# Nanobody design review: the Magnetospirillum CULT domain

A phenylalanine on a β-strand, with aliphatic neighbours and a pair of acidic residues nearby, marked the site on this target, a CULT domain-containing protein from Magnetospirillum. The binder was a 121-residue nanobody. All structures and binding effects here were computed and await experimental testing.

Target sequence: MPLDAGGQNSTQMVLAPGASIFRCRQCGQTISRHDWLLPMGGDHEHVVFNPAGMIFCVWCFSLAQGLRLIGAPSGEFSWFKGYDWTIALCGQCGSHLGWHYEGGSQPRTFFGLIKDRLAEGPAD

Starting nanobody: EVQLVESGGGLVQPGGSLRLSCAASGSISSYKLLAWYRQAPGKGRELVAGINRDGGIVYADSVKGRFTISRDNAKNTLYLQMNSLRPEDTAVYYCAFYDSRDPSDDSDWYWGQGTLVTVSS

A model of the two together, with the target as the first chain:
Amino acid sequence: MPLDAGGQNSTQMVLAPGASIFRCRQCGQTISRHDWLLPMGGDHEHVVFNPAGMIFCVWCFSLAQGLRLIGAPSGEFSWFKGYDWTIALCGQCGSHLGWHYEGGSQPRTFFGLIKDRLAEGPAD
Amino acid sequence: EVQLVESGGGLVQPGGSLRLSCAASGSISSYKLLAWYRQAPGKGRELVAGINRDGGIVYADSVKGRFTISRDNAKNTLYLQMNSLRPEDTAVYYCAFYDSRDPSDDSDWYWGQGTLVTVSS
Repeated sequence: MPLDAGGQNSTQMVLAPGASIFRCRQCGQTISRHDWLLPMGGDHEHVVFNPAGMIFCVWCFSLAQGLRLIGAPSGEFSWFKGYDWTIALCGQCGSHLGWHYEGGSQPRTFFGLIKDRLAEGPAD
Repeated sequence: EVQLVESGGGLVQPGGSLRLSCAASGSISSYKLLAWYRQAPGKGRELVAGINRDGGIVYADSVKGRFTISRDNAKNTLYLQMNSLRPEDTAVYYCAFYDSRDPSDDSDWYWGQGTLVTVSS
């Protein structure tokens, strides 16, 4: 079987990278991975509204990196019952990428990141 | 793939009321957002009201207290009750449903064709 003909075995190199990664859409900072998506309440994706009426499509992740968390955790207007949130900025460019949630159970912590502010692509 | 048909638009005097309906060709209960948007001539499309899967509701500041979004899952219909209408509410109103549960489909949004609301003396 040829290794590179459309469905070639050389394109089977997709076996090497286990999962795609998510980067800050603004600057390319590595933030999270597809394998780290977390189905909170059975779904990793939640459409939510802040008190100002802004719509966010939030993807939940068990892990993330490259973020800078701002301030102390707050329970005010938390979309996830039992969790307090901290604003998460991209650690490189300062773009607001979402929130870190803590103080809950199963899991104790997680990240809620704004889908439209991430770019998904192959691992380096 | 859901098809959406709006109805209930028309000409109304300032202070009047209209009720818009959005009939869906299938179940609406699984969508992550059910929403009304509007587009006035020469302007961009803007959110009017939305209801998420958890029952949370949002309104644009310009319509709070005057408009009410609701749904009837048994009839697969989304509604917008519009009271105390003003000339600035004149627009084409669109219903829109959001769901990203089909990763093979590039479209996350489903739109109706729109229904015209004109508020004029």

Numbering runs sequentially along each chain, not by an antibody scheme. Initially, binder Leu33, Leu47 and Val58 covered the hydrophobic patch formed by target Val47, Phe49 and Ile55, while binder Lys32 and Arg53 faced the acidic pair, Asp43 and Glu45. Every substitution was made in the nanobody, and each design was compared with its parent, the best design up to that point.

## 1. Leu33→Tyr + Tyr98→Glu

In CDR1, Leu33 rested on target Val47 and Phe49. In CDR3, Tyr98 hydrogen-bonded to target Glu45 and Lys115 and lay against Val47. For this variant, binding probably deteriorated sharply, and no reliable pose emerged. Tyrosine may have crowded the patch, or glutamate may have been repelled by Glu45.

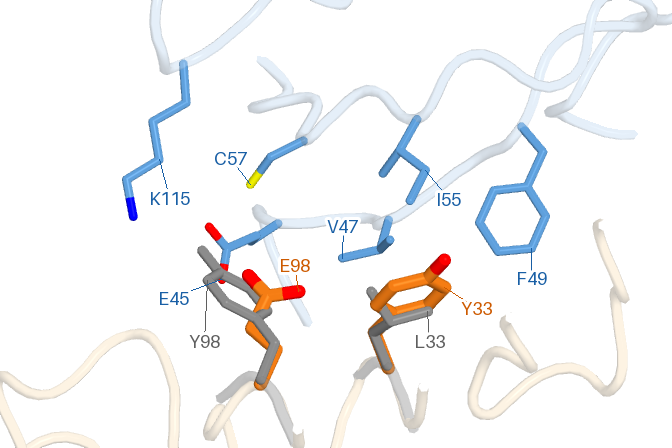
Leu33→Tyr + Tyr98→Glu, with old side chains gray, new ones orange, and target residues, including Glu45, Val47, Phe49 and Lys115, blue. Here and below, any dashes link polar atoms that lie close in one sampled model; the text follows the consensus of the predictions, so the two can differ.

## 2. Ser100→Gln + Arg101→Leu

In CDR3, Ser100 hydrogen-bonded to target Glu45, and Arg101 grazed Asp43. The pair of substitutions was predicted to weaken binding. The variant could not be placed with confidence, though removing a positive charge near the acidic pair may have contributed.

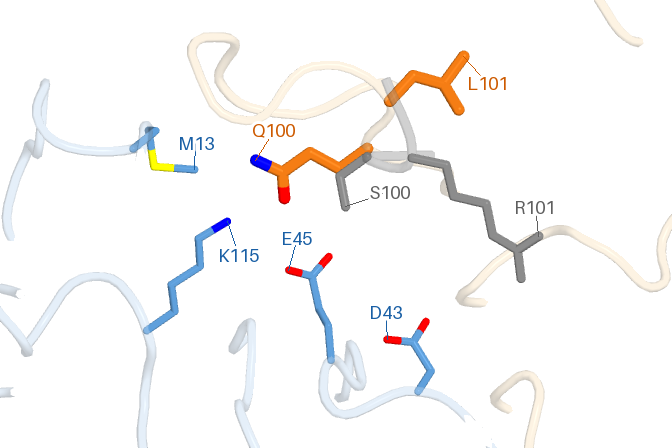
Ser100→Gln + Arg101→Leu with target Met13, Asp43, Glu45 and Lys115.

## 3. Gly56→Gln + Arg101→Pro + Ser104→Asp

Gly56 in CDR2 skimmed target Phe49, Arg101 just reached target Asp43, and Ser104 in CDR3 had no consistent partner. Introduced into the parent, these substitutions produced a predicted gain in binding and were carried forward. The pose shifted, Gln56 settled against Phe49, and binder Ser107 hydrogen-bonded to target Glu45. Covering more of the aromatic ring plausibly helped, but Pro101 and Asp104, despite lacking steady contacts, may also have reshaped CDR3.

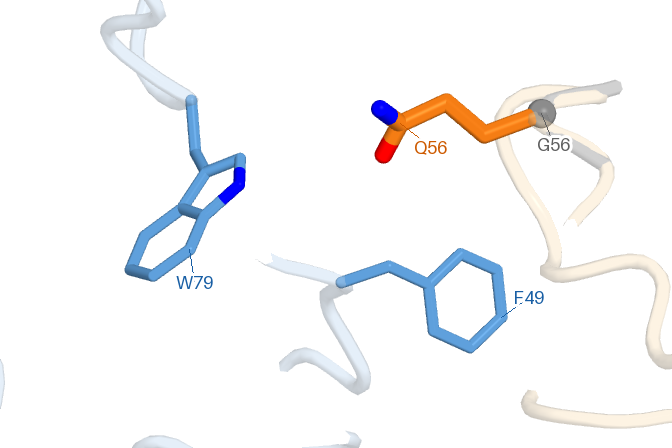
Gly56→Gln with target Phe49 and Trp79.

## 4. Gln56→Asn

This substitution shortened the side chain lying on target Phe49 by one methylene. In the model it seemed to help binding, and it was kept. The pose moved again, with Asn56 packing against target Trp79 and hydrogen-bonding to its backbone. Binder Leu33 picked up target Ile55, while framework Leu47 moved from Ile55 to Phe49. The shorter amide probably suited the spacing to the Trp79 loop, providing an anchor beyond the strands.

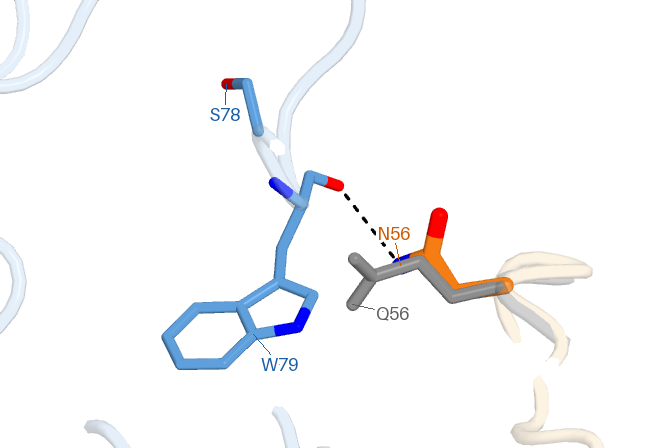
Gln56→Asn with target Ser78 and Trp79.

## 5. Ser30→Arg + Leu33→Ile

Ser30 in CDR1 made no lasting contact, whereas Leu33 now spanned target Val47, Phe49 and Ile55. Predicted binding after the change was much weaker. Arg30 found no partner, and Ile33 no longer reached Ile55. Branching closer to the backbone may have spoiled the fit, although the two substitutions were not separated.

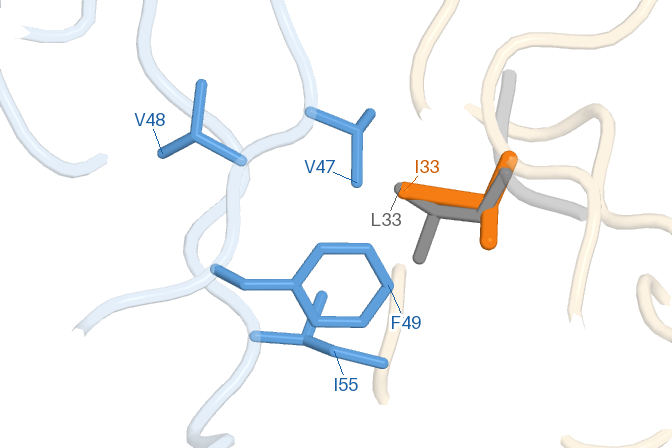
Leu33→Ile with target Val47, Val48, Phe49 and Ile55.

## 6. Leu33→Ala

The same leucine, bridging target Val47, Phe49 and Ile55, was cut back to a methyl group. For the alanine variant, computed binding deteriorated greatly. Ala33 stayed against Val47 and Phe49 but lost Ile55, and a new contact between binder Trp109 and Phe49 did not compensate. This isolated change suggested that leucine's bulk was needed to fill the space above the patch.

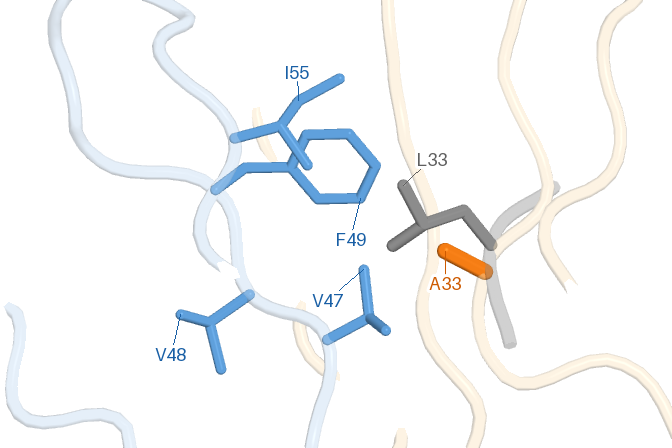
Leu33→Ala with target Val47, Val48, Phe49 and Ile55.

## 7. Ala35→Ser + Ser100→Thr

Ala35 in CDR1 lightly touched target Phe49, and Ser100 by now only brushed target Glu45. These substitutions were predicted to weaken binding substantially. Thr100 formed a hydrogen bond to Glu45, but Ser35 had no steady contact and binder Val58 lost its packing against target Pro51. A hydroxyl beside the hydrophobic patch may have been costly to bury, or threonine may have strained CDR3.

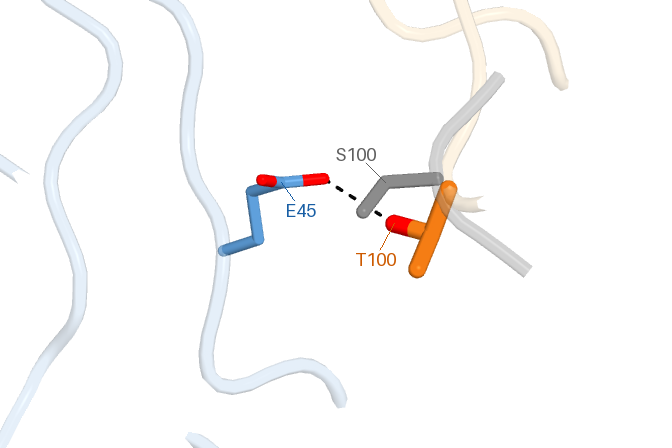
Ser100→Thr with target Glu45.

## 8. Asp54→Asn + Val58→Gly + Trp109→Thr

In CDR2, Asp54 hydrogen-bonded to target His46 and Val58 covered Phe49 and Pro51. Trp109 in CDR3 leaned on target Ile55. Introduced into the parent, the substitutions produced a large predicted loss in binding, with no dependable pose. Stripping two hydrophobic side chains was a likely cause, and the effect of neutralising Asp54 could not be distinguished.

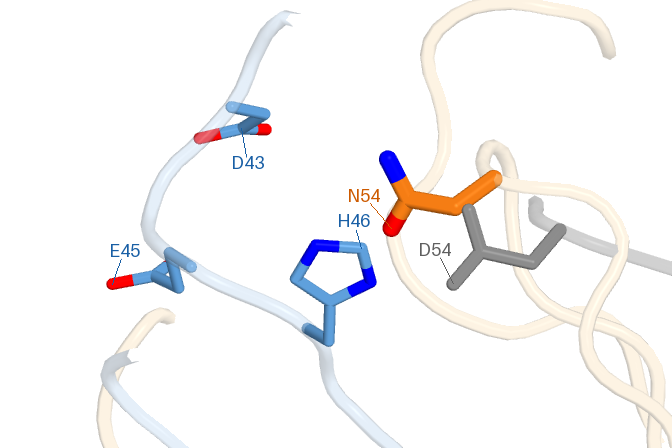
Asp54→Asn with target Asp43, Glu45 and His46.

## 9. Leu33→Ile + Val58→Pro

Binder Leu33 and Val58 shared target Phe49, the former also touching Val47 and Ile55 and the latter Pro51. In the model, replacing both seemed to hurt binding badly. The pose was too uncertain to assign contacts. Proline lacks a backbone NH and may have distorted the CDR2 strand, adding to any misfit from isoleucine.

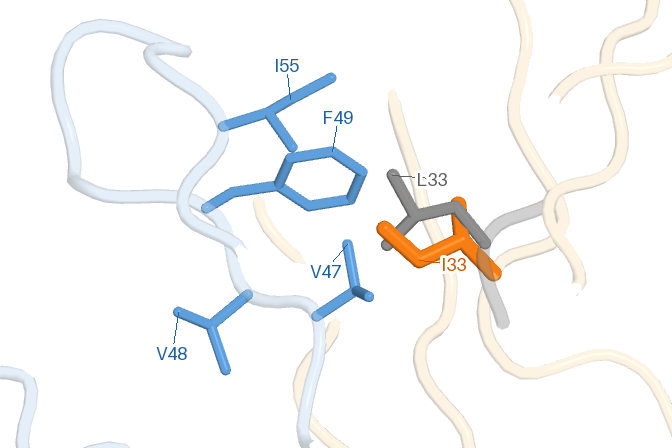
Leu33→Ile with target Val47, Val48, Phe49 and Ile55.

## 10. Lys32→Asn + Leu33→Ile

Lys32 in CDR1 formed a salt bridge with target Glu45 and lay along Val47, beside Leu33 on the hydrophobic patch. Binding after these substitutions was expected to be far weaker, and no convincing complex was obtained. Asparagine has neither lysine's charge nor its long aliphatic stem, but Ile33 could also have accounted for the loss.

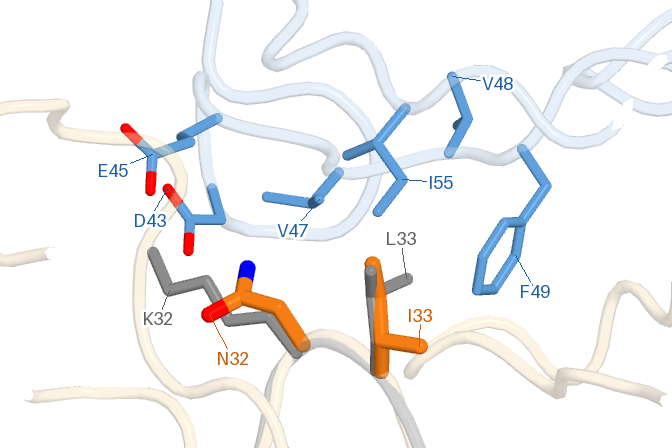
Lys32→Asn + Leu33→Ile with target Asp43, Glu45, Val47, Phe49 and Ile55.

## 11. Leu34→Met + Ser100→Arg

Leu34 in CDR1 had no stable target contact, and Ser100 sat at the fringe of target Glu45. For this variant, predicted binding improved, and it became the parent. Met34 remained out of contact, Arg100 only grazed Glu45, and binder Leu47 lost a contact with target Gly53. The contacts did not explain the gain; altered internal packing or longer-range attraction to the acidic pair were possibilities.

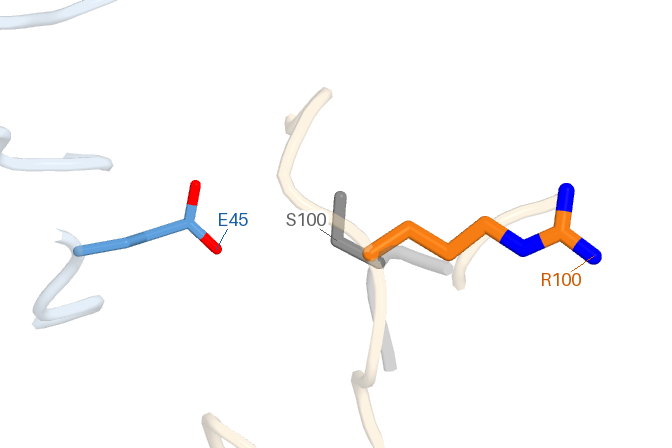
Ser100→Arg with target Glu45.

## 12. Arg100→Tyr + Asp106→Glu

Arg100 made only marginal contact with target Glu45, and Asp106, also in CDR3, had no regular partner. The substitutions were predicted to strengthen binding, and both were retained. Neither new side chain engaged the target steadily, but binder Pro103 came to rest on target Val47 and Ile55, while binder Lys32 gave up a salt bridge to Asp43. The benefit was perhaps indirect, through a CDR3 conformation that covered more hydrophobic surface.

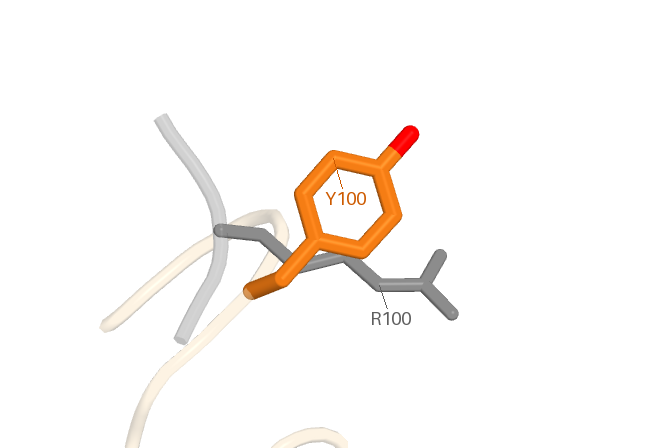
Arg100→Tyr, with no target residue near enough to be drawn.

## 13. Arg53→Glu

Arg53 in CDR2 formed a salt bridge with target Asp43. Introduced into the parent, this charge reversal produced a steep loss in computed binding. Glu53 sat close to Asp43, and binder Pro103 slipped off target Val47. Binder Lys32 regained its bridge to Asp43 without rescuing the design. Exchanging attraction for repulsion was the simplest explanation.

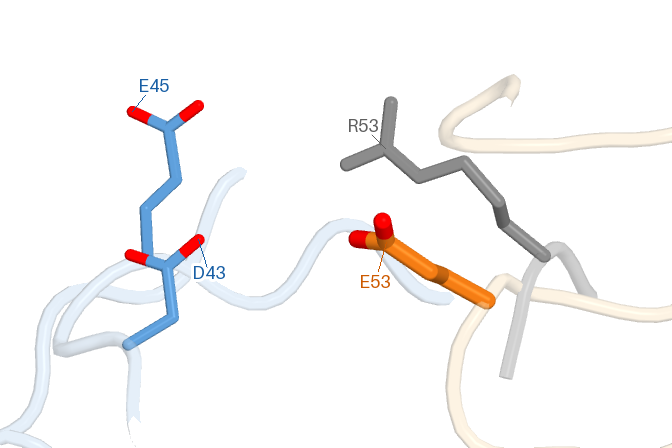
Arg53→Glu with target Asp43 and Glu45.

## 14. Arg53→Asn + Tyr98→Met

In the parent, Arg53 paired with target Asp43 and Tyr98 lay against target Val47. The modelled change seemed to hurt binding severely. Asn53 found no steady partner, and Met98 scarcely reached Val47 and Ile55. Binder Pro103 lost Val47, although Lys32 picked up target Asp43 and Pro101 met target Glu45 and Cys57. These additions apparently could not replace the arginine's charge, the tyrosine's packing, or both.

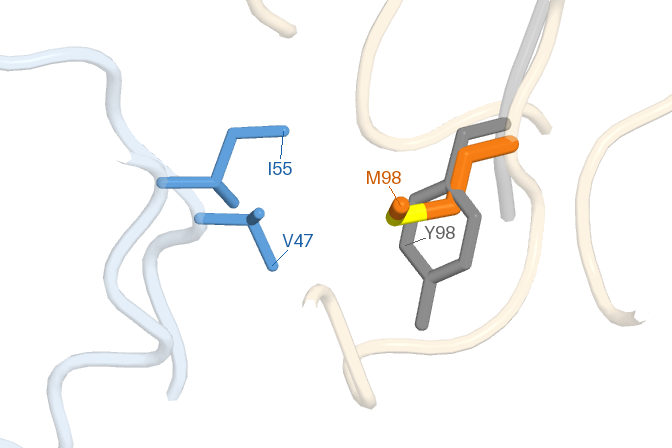
Tyr98→Met with target Val47 and Ile55.

## 15. Leu33→Ile + Val58→Phe + Tyr98→Lys

Leu33 contacted target Val47, Val48, Phe49 and Ile55, with Val58 on target Phe49 and Pro51 and Tyr98 on target Val47. Predicted binding after the substitutions was much weaker. In a shifted pose, Ile33 kept Ile55 but lost Val48, Phe58 traded Pro51 for target Ala52 and Gly53, and Lys98 had no lasting contact. Binder Asn56 also left target Trp79. The larger ring may have displaced CDR2, but no single substitution could be blamed.

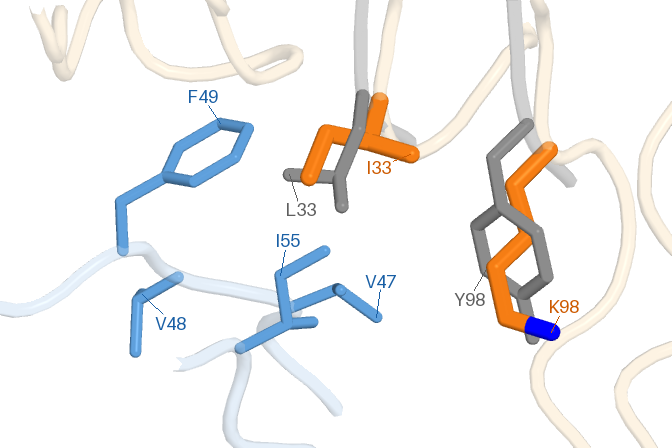
Leu33→Ile + Tyr98→Lys with target Val47, Val48, Phe49 and Ile55.

## 16. Val58→Gly

This substitution removed the side chain sitting against target Phe49 and Pro51. For the glycine variant, binding probably deteriorated markedly, and the model gave no trustworthy pose. Lost hydrophobic packing and a more flexible backbone were both plausible causes. The result suggested that this substitution alone could have sufficed for the loss in design 8.

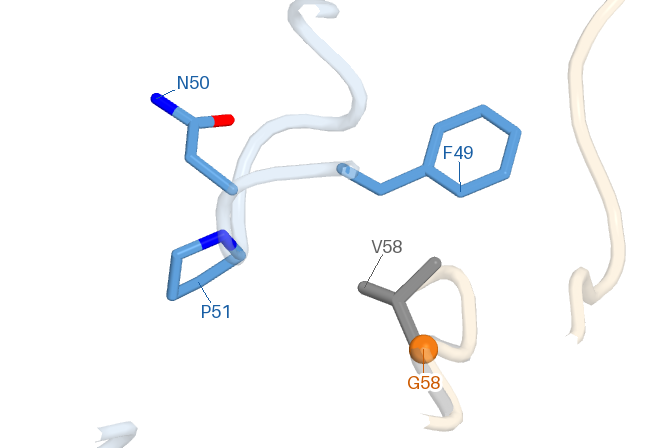
Val58→Gly with target Phe49, Asn50 and Pro51.

## 17. Arg53→Tyr + Val58→Tyr

Tyrosines replaced both the arginine paired with target Asp43 and the valine on target Phe49 and Pro51. Together they were predicted to weaken binding greatly. The pose shifted, with Tyr53 hydrogen-bonding to target His46 and Tyr58 lying on Phe49, Ala52 and Gly53. Binder Lys32 switched its salt bridge from Glu45 to Asp43, and Asn56 lost its hydrogen bond to target Trp79. The resemblance to design 15 suggested that an aromatic ring at position 58 was too large, though losing Arg53 may have mattered as much.

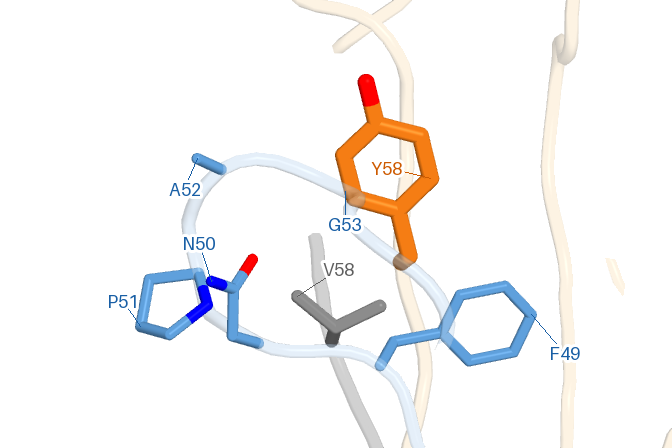
Val58→Tyr with target Phe49, Pro51, Ala52 and Gly53.

## What the target wants from a binder

Design 12 was the best overall, with a confidently modelled interface and far better predicted binding than the start. It carried Leu34→Met + Gly56→Asn + Ser100→Tyr + Arg101→Pro + Ser104→Asp + Asp106→Glu.

Final nanobody: EVQLVESGGGLVQPGGSLRLSCAASGSISSYKLMAWYRQAPGKGRELVAGINRDGNIVYADSVKGRFTISRDNAKNTLYLQMNSLRPEDTAVYYCAFYDYPDPDDESDWYWGQGTLVTVSS

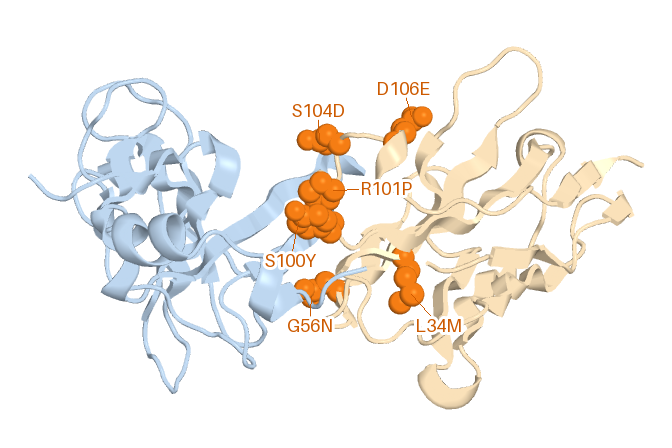
The final complex, with the target pale blue, the binder pale orange, and side chains that differ from the start as orange spheres.

The predictions favored closely fitted hydrophobic cover over target Val47, Phe49, Pro51 and Ile55, centred on leucine at binder position 33 and valine at 58. Binder Leu47, Tyr98, Pro103 and Trp109 completed that cover, though none was tested alone.

Around the patch, they favored a positive side chain at binder position 53 for target Asp43, and asparagine over glutamine at 56 to reach target Trp79. Binder Lys32 against target Glu45 and binder Asp54 against target His46 also looked worth keeping, on less direct evidence.

The predictions disfavored shrinking binder positions 33 or 58 and placing an acid at 53. Every design with isoleucine at 33, or an aromatic ring at 33 or 58, also fared poorly, although always alongside other substitutions. There was more latitude at binder positions 34, 100, 101, 104 and 106, where changes accompanied predicted gains without earning individual credit. Of these, Asp104 ended up near target Asp116, a like-charge pairing whose cost remained untested.